# Nanobody substitutions against a GntR-type helix-turn-helix protein

The target, an HTH gntR-type domain-containing protein from Bacteroidota, or possibly one domain of it: MDFKTNKPIYQQIVDFCFSKILTHEWTADERIVSVRELSTQLAVNSRTVLKAYEYLQAEDIIYPERGMGFYLSKDAMKKVMKIQKKEFFENQLADLFNIMDLLGISMDEITERYNKLKNSSS

The starting nanobody: DVQLQESGGGSVQAGGSLTLSCTASGLFVRSLEMGWYRQAPGKERELIATITSRGRAKYKDSVQGRFIITRDNTGDNTKSTVTLQMNRLKPEDTAVYYCNTWDYVDEEETWGQGTRVTVSS

A model of the two together, with the target as the first chain:
Amino acid sequence: MDFKTNKPIYQQIVDFCFSKILTHEWTADERIVSVRELSTQLAVNSRTVLKAYEYLQAEDIIYPERGMGFYLSKDAMKKVMKIQKKEFFENQLADLFNIMDLLGISMDEITERYNKLKNSSS
Amino acid sequence: DVQLQESGGGSVQAGGSLTLSCTASGLFVRSLEMGWYRQAPGKERELIATITSRGRAKYKDSVQGRFIITRDNTGDNTKSTVTLQMNRLKPEDTAVYYCNTWDYVDEEETWGQGTRVTVSS
């Protein structure tokens, strides 16, 4: 995993975990990869991975079972989707609109391109 | 090299209260999960309460509503103190109480020396 310099490493690990949840690679009420194993897989300090898991715990996305490890919460998908939609509308979309203003791109053009993409994937 | 120091045990009449304290010392102790086990005479040691590094508590059903675990991570970052407030004590609560830490990184436990709690009828 290549880490970017403009975002804290633990948040990039959180985004990695969100991806595993959104793609159904992690399943509700099943054990997720351990802190040590993920640290090895991503070549990241184990305490940084633990910080990412602490964030996920604070959001009730994962839960610990002492002696067993961490498990994905039943409502994890719902919570991750809510967080990711908020990030999309508040940050990603705002950035997109600013670039559209600079380049003179209209919403009509965006709509047309979206419809082409949606039709080609169906 | 986590060091645990427990205090607060003793004898009390049924219906009374006691407070146990446990201070963990070492590097990264604030990231540890901490908790209390107890062992009554002739019985297996049982986990009765845990508290995460961020203060989220869990309880065994037999103590739910009577025992309160809290955690103080303020001050010295090489120390973390957990308190177990035990209310409405019953003779069945008589046991040796052990503070315990769990490190999710190294998957290691550390145990306290134990403190005796005796509840008389």

The target site spans helical residues such as Arg36, Leu50 and Glu54, and a strand-and-loop stretch from Pro64 to Phe70. Numbering is sequential along each chain and follows no antibody scheme. All structures and binding changes here are computed predictions, not laboratory measurements. Each variant is made from and compared with the template, the best design so far.

## Thr50Gly and Lys58Arg

The starting nanobody has no reliable placement on the target, so its CDR2 residues Thr50 and Lys58 have no assignable contacts. Should we expect Thr50Gly with Lys58Arg to boost binding?

No, expect little change. The placement stays uncertain, and neither substitution is kept.

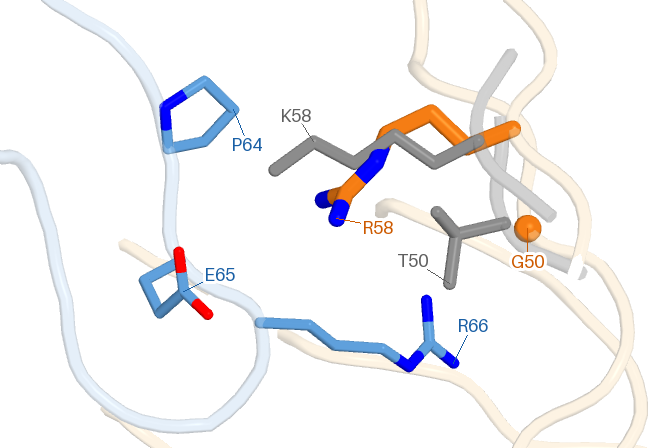
Thr50Gly and Lys58Arg near target Pro64, Glu65 and Arg66, with old side chains gray, new ones orange and target residues blue. The close-ups each come from a single predicted structure, whose polar contacts are dashed; the discussion ignores those that don't recur across predictions.

## Ser31Thr

The binder's Ser31, in CDR1, likewise has no known partner. What is the binding outcome of Ser31Thr?

No meaningful shift is predicted. The added methyl group leaves the complex unresolved, and the template stands.

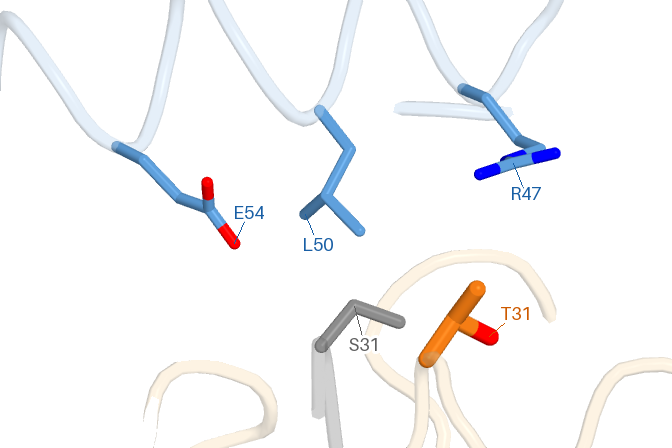
Ser31Thr with target Arg47, Leu50 and Glu54.

## Asp106Asn

Contacts are also undefined for Asp106, in the binder's CDR3. Is it true that removing its charge with Asp106Asn would impair recognition?

Not true; predicted recognition stays steady. Asn106 only grazes target Arg36, apparently too lightly to matter, and aspartate stays.

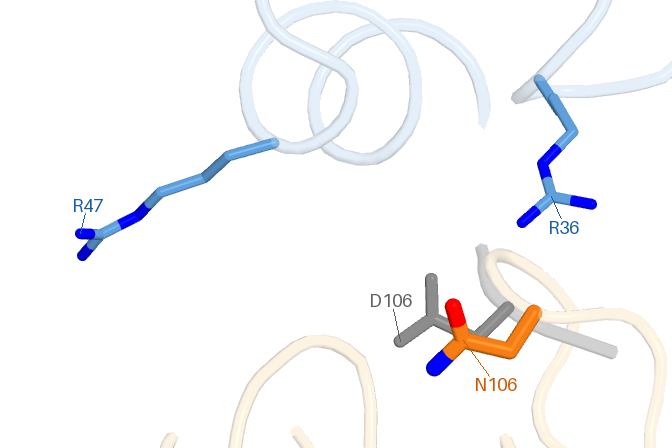
Asp106Asn with target Arg36 and Arg47.

## Val105Ile

Neighboring Val105 in CDR3 has no dependable contacts either. Does Val105Ile make binding tighter, looser or the same?

Tighter, by prediction. The nanobody now takes a defined position, with Ile105 nestled against target Val35, Arg36, Ser46 and Leu50 and a backbone-to-backbone hydrogen bond to Arg36. The longer hydrophobic side chain probably fills this helical patch better. This variant becomes the template.

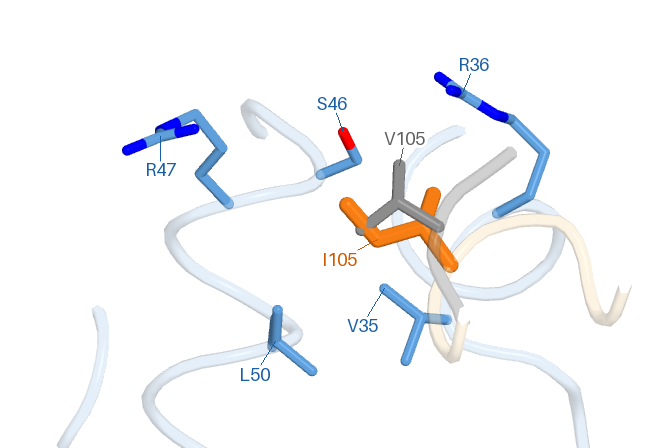
Val105Ile among target Val35, Arg36, Ser46, Arg47 and Leu50.

## Ser31Thr alongside Ile105

In this template, the binder's Ser31 makes no lasting target contact. Should we expect Ser31Thr to boost binding here?

Yes, a boost is predicted. Thr31 has no lasting contact either, so the cause is unclear. Elsewhere, binder Trp102 gains contact with target Met68, while binder Phe28 leaves target Arg47. Thr31 is carried forward, showing that a substitution's effect can depend on its background.

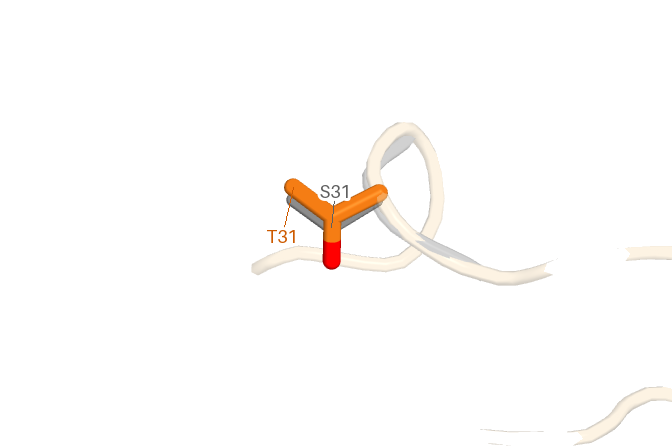
Ser31Thr, with the old binder laid onto the new pose and no target residue close enough to draw.

## Arg30Ser and Trp102Tyr

Arg30 in CDR1 has no steady partner, while Trp102 in CDR3 lies against the target loop of Arg66, Gly67 and Met68. What comes of Arg30Ser with Trp102Tyr?

A reduction in predicted binding. Tyr102 keeps Arg66 and hydrogen-bonds to the Gly67 backbone, but loses Met68. Binder Phe28, Ser53 and Arg56 gain contacts, while Ile105 loses target Val35 and its backbone bond to Arg36. The losses may outweigh the gains, though this pair alone cannot assign blame. Neither substitution is kept.

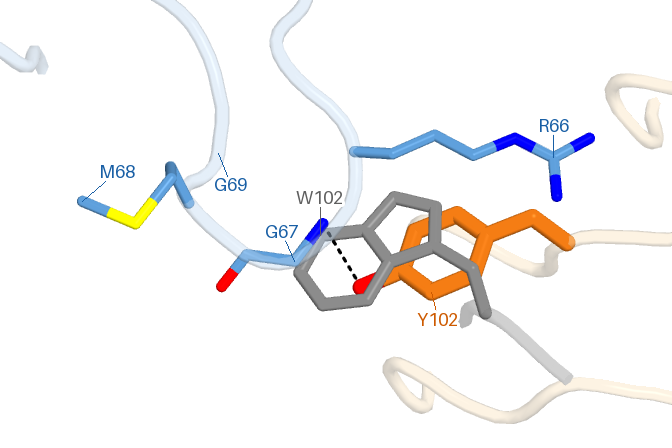
Trp102Tyr beside target Arg66, Gly67, Met68 and Gly69.

## Trp102Tyr

Binder Trp102 again starts against target Arg66, Gly67 and Met68. Is it true that Trp102Tyr alone would impair recognition?

True, modelled recognition is impaired, even without Arg30Ser. The smaller ring reaches Arg66 and Gly67 but not Met68, and binder Ile105 loses its hold on target Arg36. A shift in how CDR3 sits may be responsible. The template is unchanged.

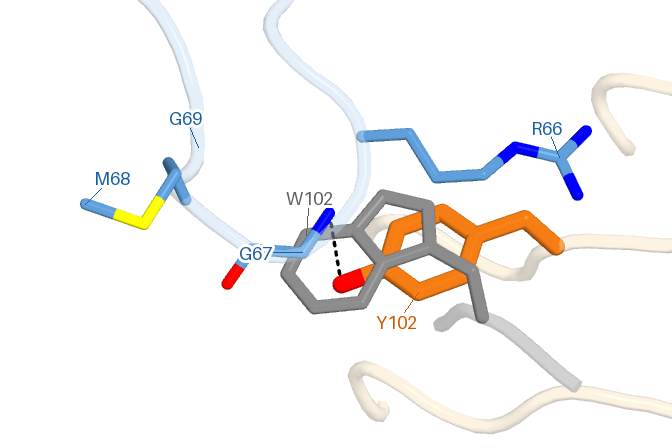
Trp102Tyr with target residues Arg66 through Gly69.

## Glu107Trp

Glu107 in CDR3 forms a salt bridge with target Arg31 and touches Ser34 and Gly69. What is the verdict on Glu107Trp: tighter, looser or the same?

Much looser, as computed. Of those partners, Trp107 retains only Gly69, and the backbone bond between binder Ile105 and target Arg36 disappears. Despite some new contacts elsewhere, a bulky neutral ring seems a poor replacement for an acid facing arginine. Glu107 stays.

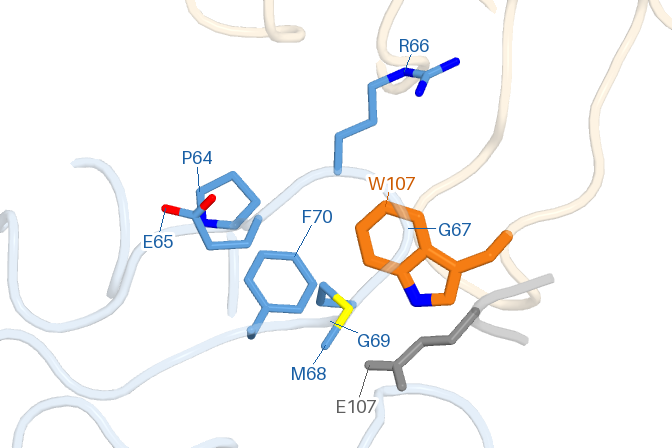
Glu107Trp with the target stretch from Pro64 to Phe70.

## Tyr104Ala and Ile105Asn

In CDR3, Tyr104 rests on target Pro64 and Phe70, and Ile105 on Val35, Arg36, Ser46 and Leu50. Should we expect Tyr104Ala with Ile105Asn to boost binding?

No, expect a steep decline. The nanobody can no longer be placed reliably. Removing an aromatic ring and making its neighbor polar probably strips away the hydrophobic center of the interface, though the two effects cannot be separated. Both are discarded.

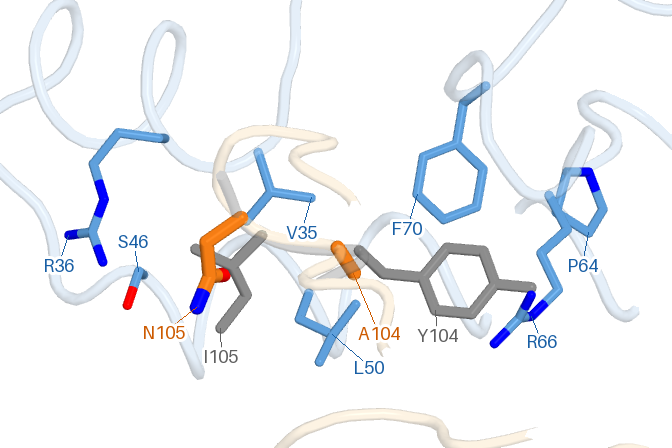
Tyr104Ala and Ile105Asn laid onto the earlier pose, near target Val35, Leu50, Pro64 and Phe70.

## Glu33Thr and Glu109Gln

Glu33 in CDR1 makes a salt bridge with target Arg66, while Glu109 in CDR3 just brushes Gly67. What is the binding outcome of Glu33Thr with Glu109Gln?

A large predicted reduction, leaving no trustworthy arrangement of the complex. Losing the charge pairing with Arg66 is a plausible cause, but two acids are removed at once. The template keeps both glutamates.

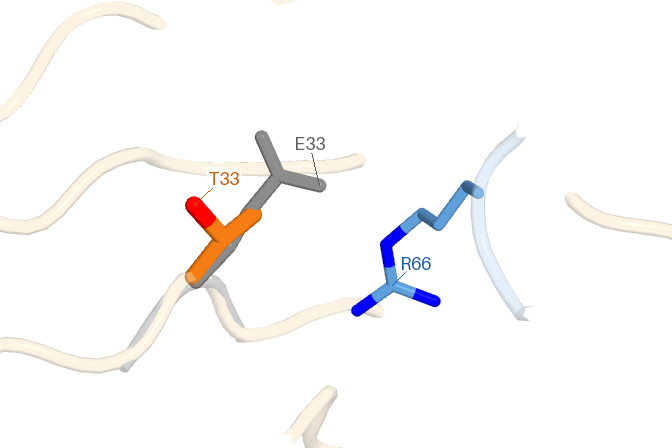
Glu33Thr laid onto the earlier pose, beside target Arg66.

## Glu107Lys

Binder Glu107 still pairs with target Arg31 and contacts Ser34 and Gly69. Is it true that Glu107Lys would impair recognition?

True, and the predicted damage is severe, with no settled placement remaining. Lysine likely brings a repelling charge toward Arg31. Together with the tryptophan result, this suggests a preference for an acid here, and glutamate is retained.

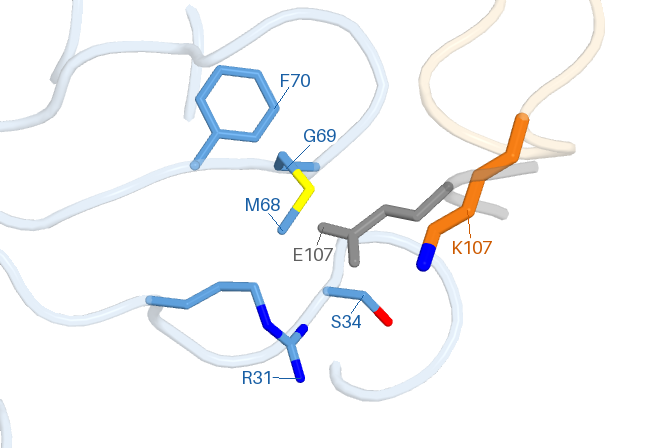
Glu107Lys with target Arg31, Ser34 and Gly69.

## Arg54Val and Trp102Tyr

Arg54 in CDR2 has no persistent contact, and binder Trp102 covers target Arg66 through Met68. Is binding tighter, looser or the same with Arg54Val and Trp102Tyr?

Tighter, in the prediction. Val54 sits against target Glu54 and Gln57, while Tyr102 touches Arg66 and hydrogen-bonds to the Gly67 backbone. Binder Phe28, Thr31 and Ser53 pick up target Arg47, Leu50 and Glu54, respectively. In exchange, binder Thr50 leaves Arg66, Ile105 loses its backbone-to-backbone bond, and Glu107 loses its bridge to Arg31.

Because Trp102Tyr alone does worse on the same template, the gain points to Arg54Val, at least alongside Tyr102. Compact valine may let CDR2 settle closer to the helix. Both substitutions enter the template.

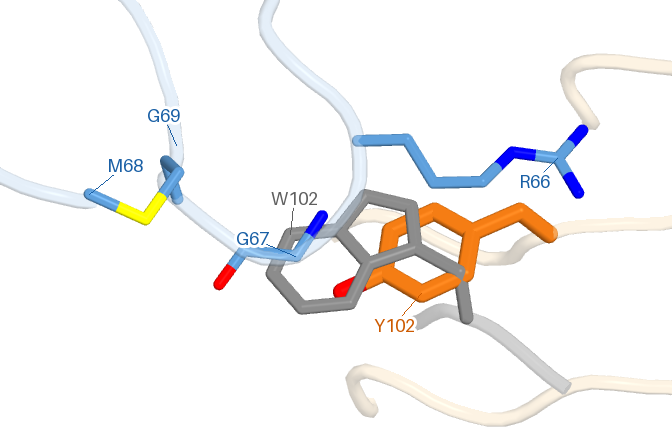
Trp102Tyr alongside target Arg66, Gly67, Met68 and Gly69.

## Lys58Phe and Tyr104Thr

Lys58 in CDR2 forms a salt bridge with target Glu65 and hydrogen-bonds to the Pro64 backbone. Binder Tyr104 now contacts target Pro64, Glu65, Arg66 and Phe70, and bonds to the Arg66 backbone. Should we expect Lys58Phe with Tyr104Thr to boost binding?

No, expect a sharp drop. The placement becomes uncertain, perhaps through the lost charge, the lost ring or both. Neither substitution is adopted.

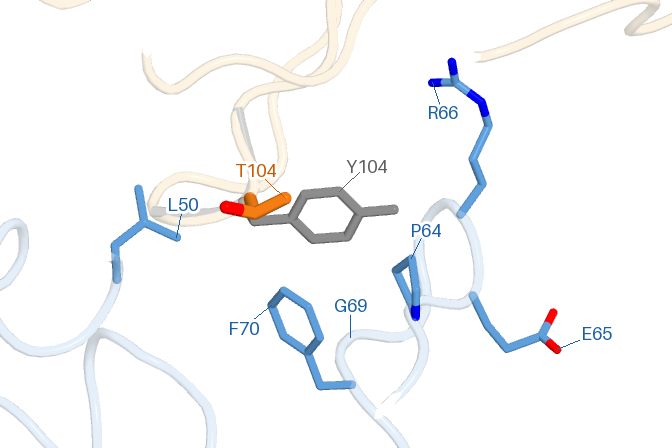
Tyr104Thr with target Pro64, Glu65, Arg66 and Phe70.

## Tyr104Glu and Ile105Asp

Binder Tyr104 occupies the target's Pro64 and Phe70 patch, while Ile105 meets Ser46, Arg47 and Leu50 and bonds through its backbone to Arg36. What follows from Tyr104Glu with Ile105Asp?

A major reduction in expected binding, with no dependable pose. Although target arginines are nearby, burying two carboxylates against largely nonpolar surfaces is probably costly. The template stands.

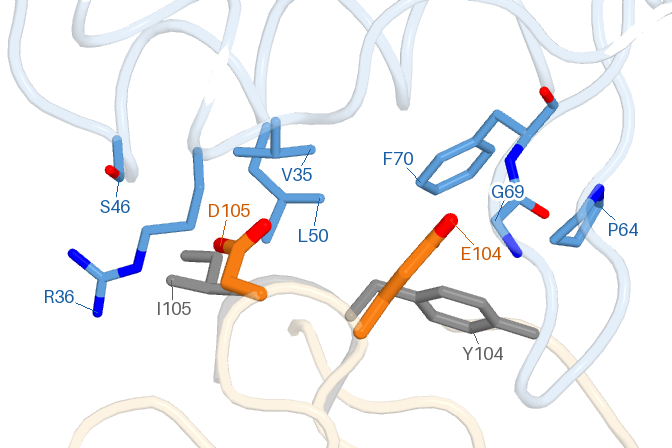
Tyr104Glu and Ile105Asp laid onto the earlier pose, near target Arg36, Leu50, Pro64 and Phe70.

## Arg56Gln and Tyr104Thr

Arg56 in CDR2 pairs with target Asp60 and hydrogen-bonds to the Ala58 backbone, while binder Tyr104 spans Pro64 to Arg66 and Phe70. Is it true that Arg56Gln with Tyr104Thr would impair recognition?

True, computed recognition falls greatly, and no convincing placement emerges. Every variant lacking Tyr104 fares this way, which implicates the ring, although each carries a second substitution. Here the lost positive charge may also count. Neither change is kept.

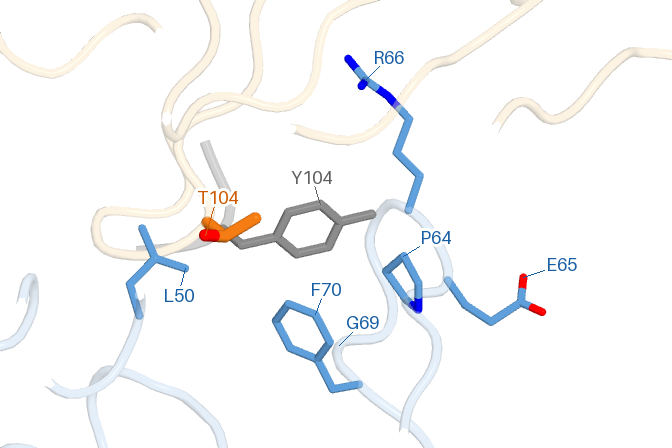
Tyr104Thr among target Leu50, Pro64, Arg66 and Phe70.

## The resulting design and what the target wants

The best design carries Ser31Thr, Arg54Val, Trp102Tyr and Val105Ile: DVQLQESGGGSVQAGGSLTLSCTASGLFVRTLEMGWYRQAPGKERELIATITSVGRAKYKDSVQGRFIITRDNTGDNTKSTVTLQMNRLKPEDTAVYYCNTYDYIDEEETWGQGTRVTVSS

It is predicted to bind far better than the start, with moderate confidence in the modelled interface.

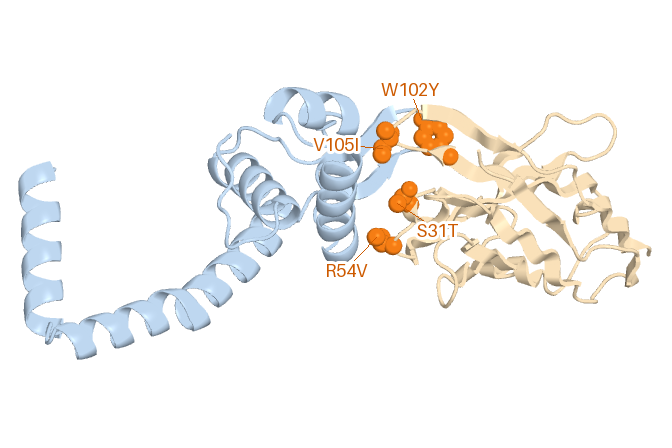
The whole final complex, with the target pale blue, the binder pale orange and side chains that differ from the start as orange spheres.

The predictions favor a hydrophobic center in CDR3: an aromatic Tyr104 against target Pro64 and Phe70, and isoleucine at 105 against the helix bearing Leu50. They also favor compact Val54 near target Gln57 and Thr31 near Arg47 and Leu50. Among the variants tried, Tyr102 comes out ahead only together with Val54.

Around that center, the favored design matches charges. Binder Glu33 and Glu109 pair with target Arg66, Arg56 with Asp60, and Lys58 with Glu65. Binder Asp106 pairs with target Arg36, though its value in this pose is untested. Glutamate is preferred at binder position 107 to tryptophan or lysine, even though its salt bridge is absent from the final model.

The predictions argue against small or charged replacements across binder positions 104 and 105, and against stripping away the charged residues that surround them.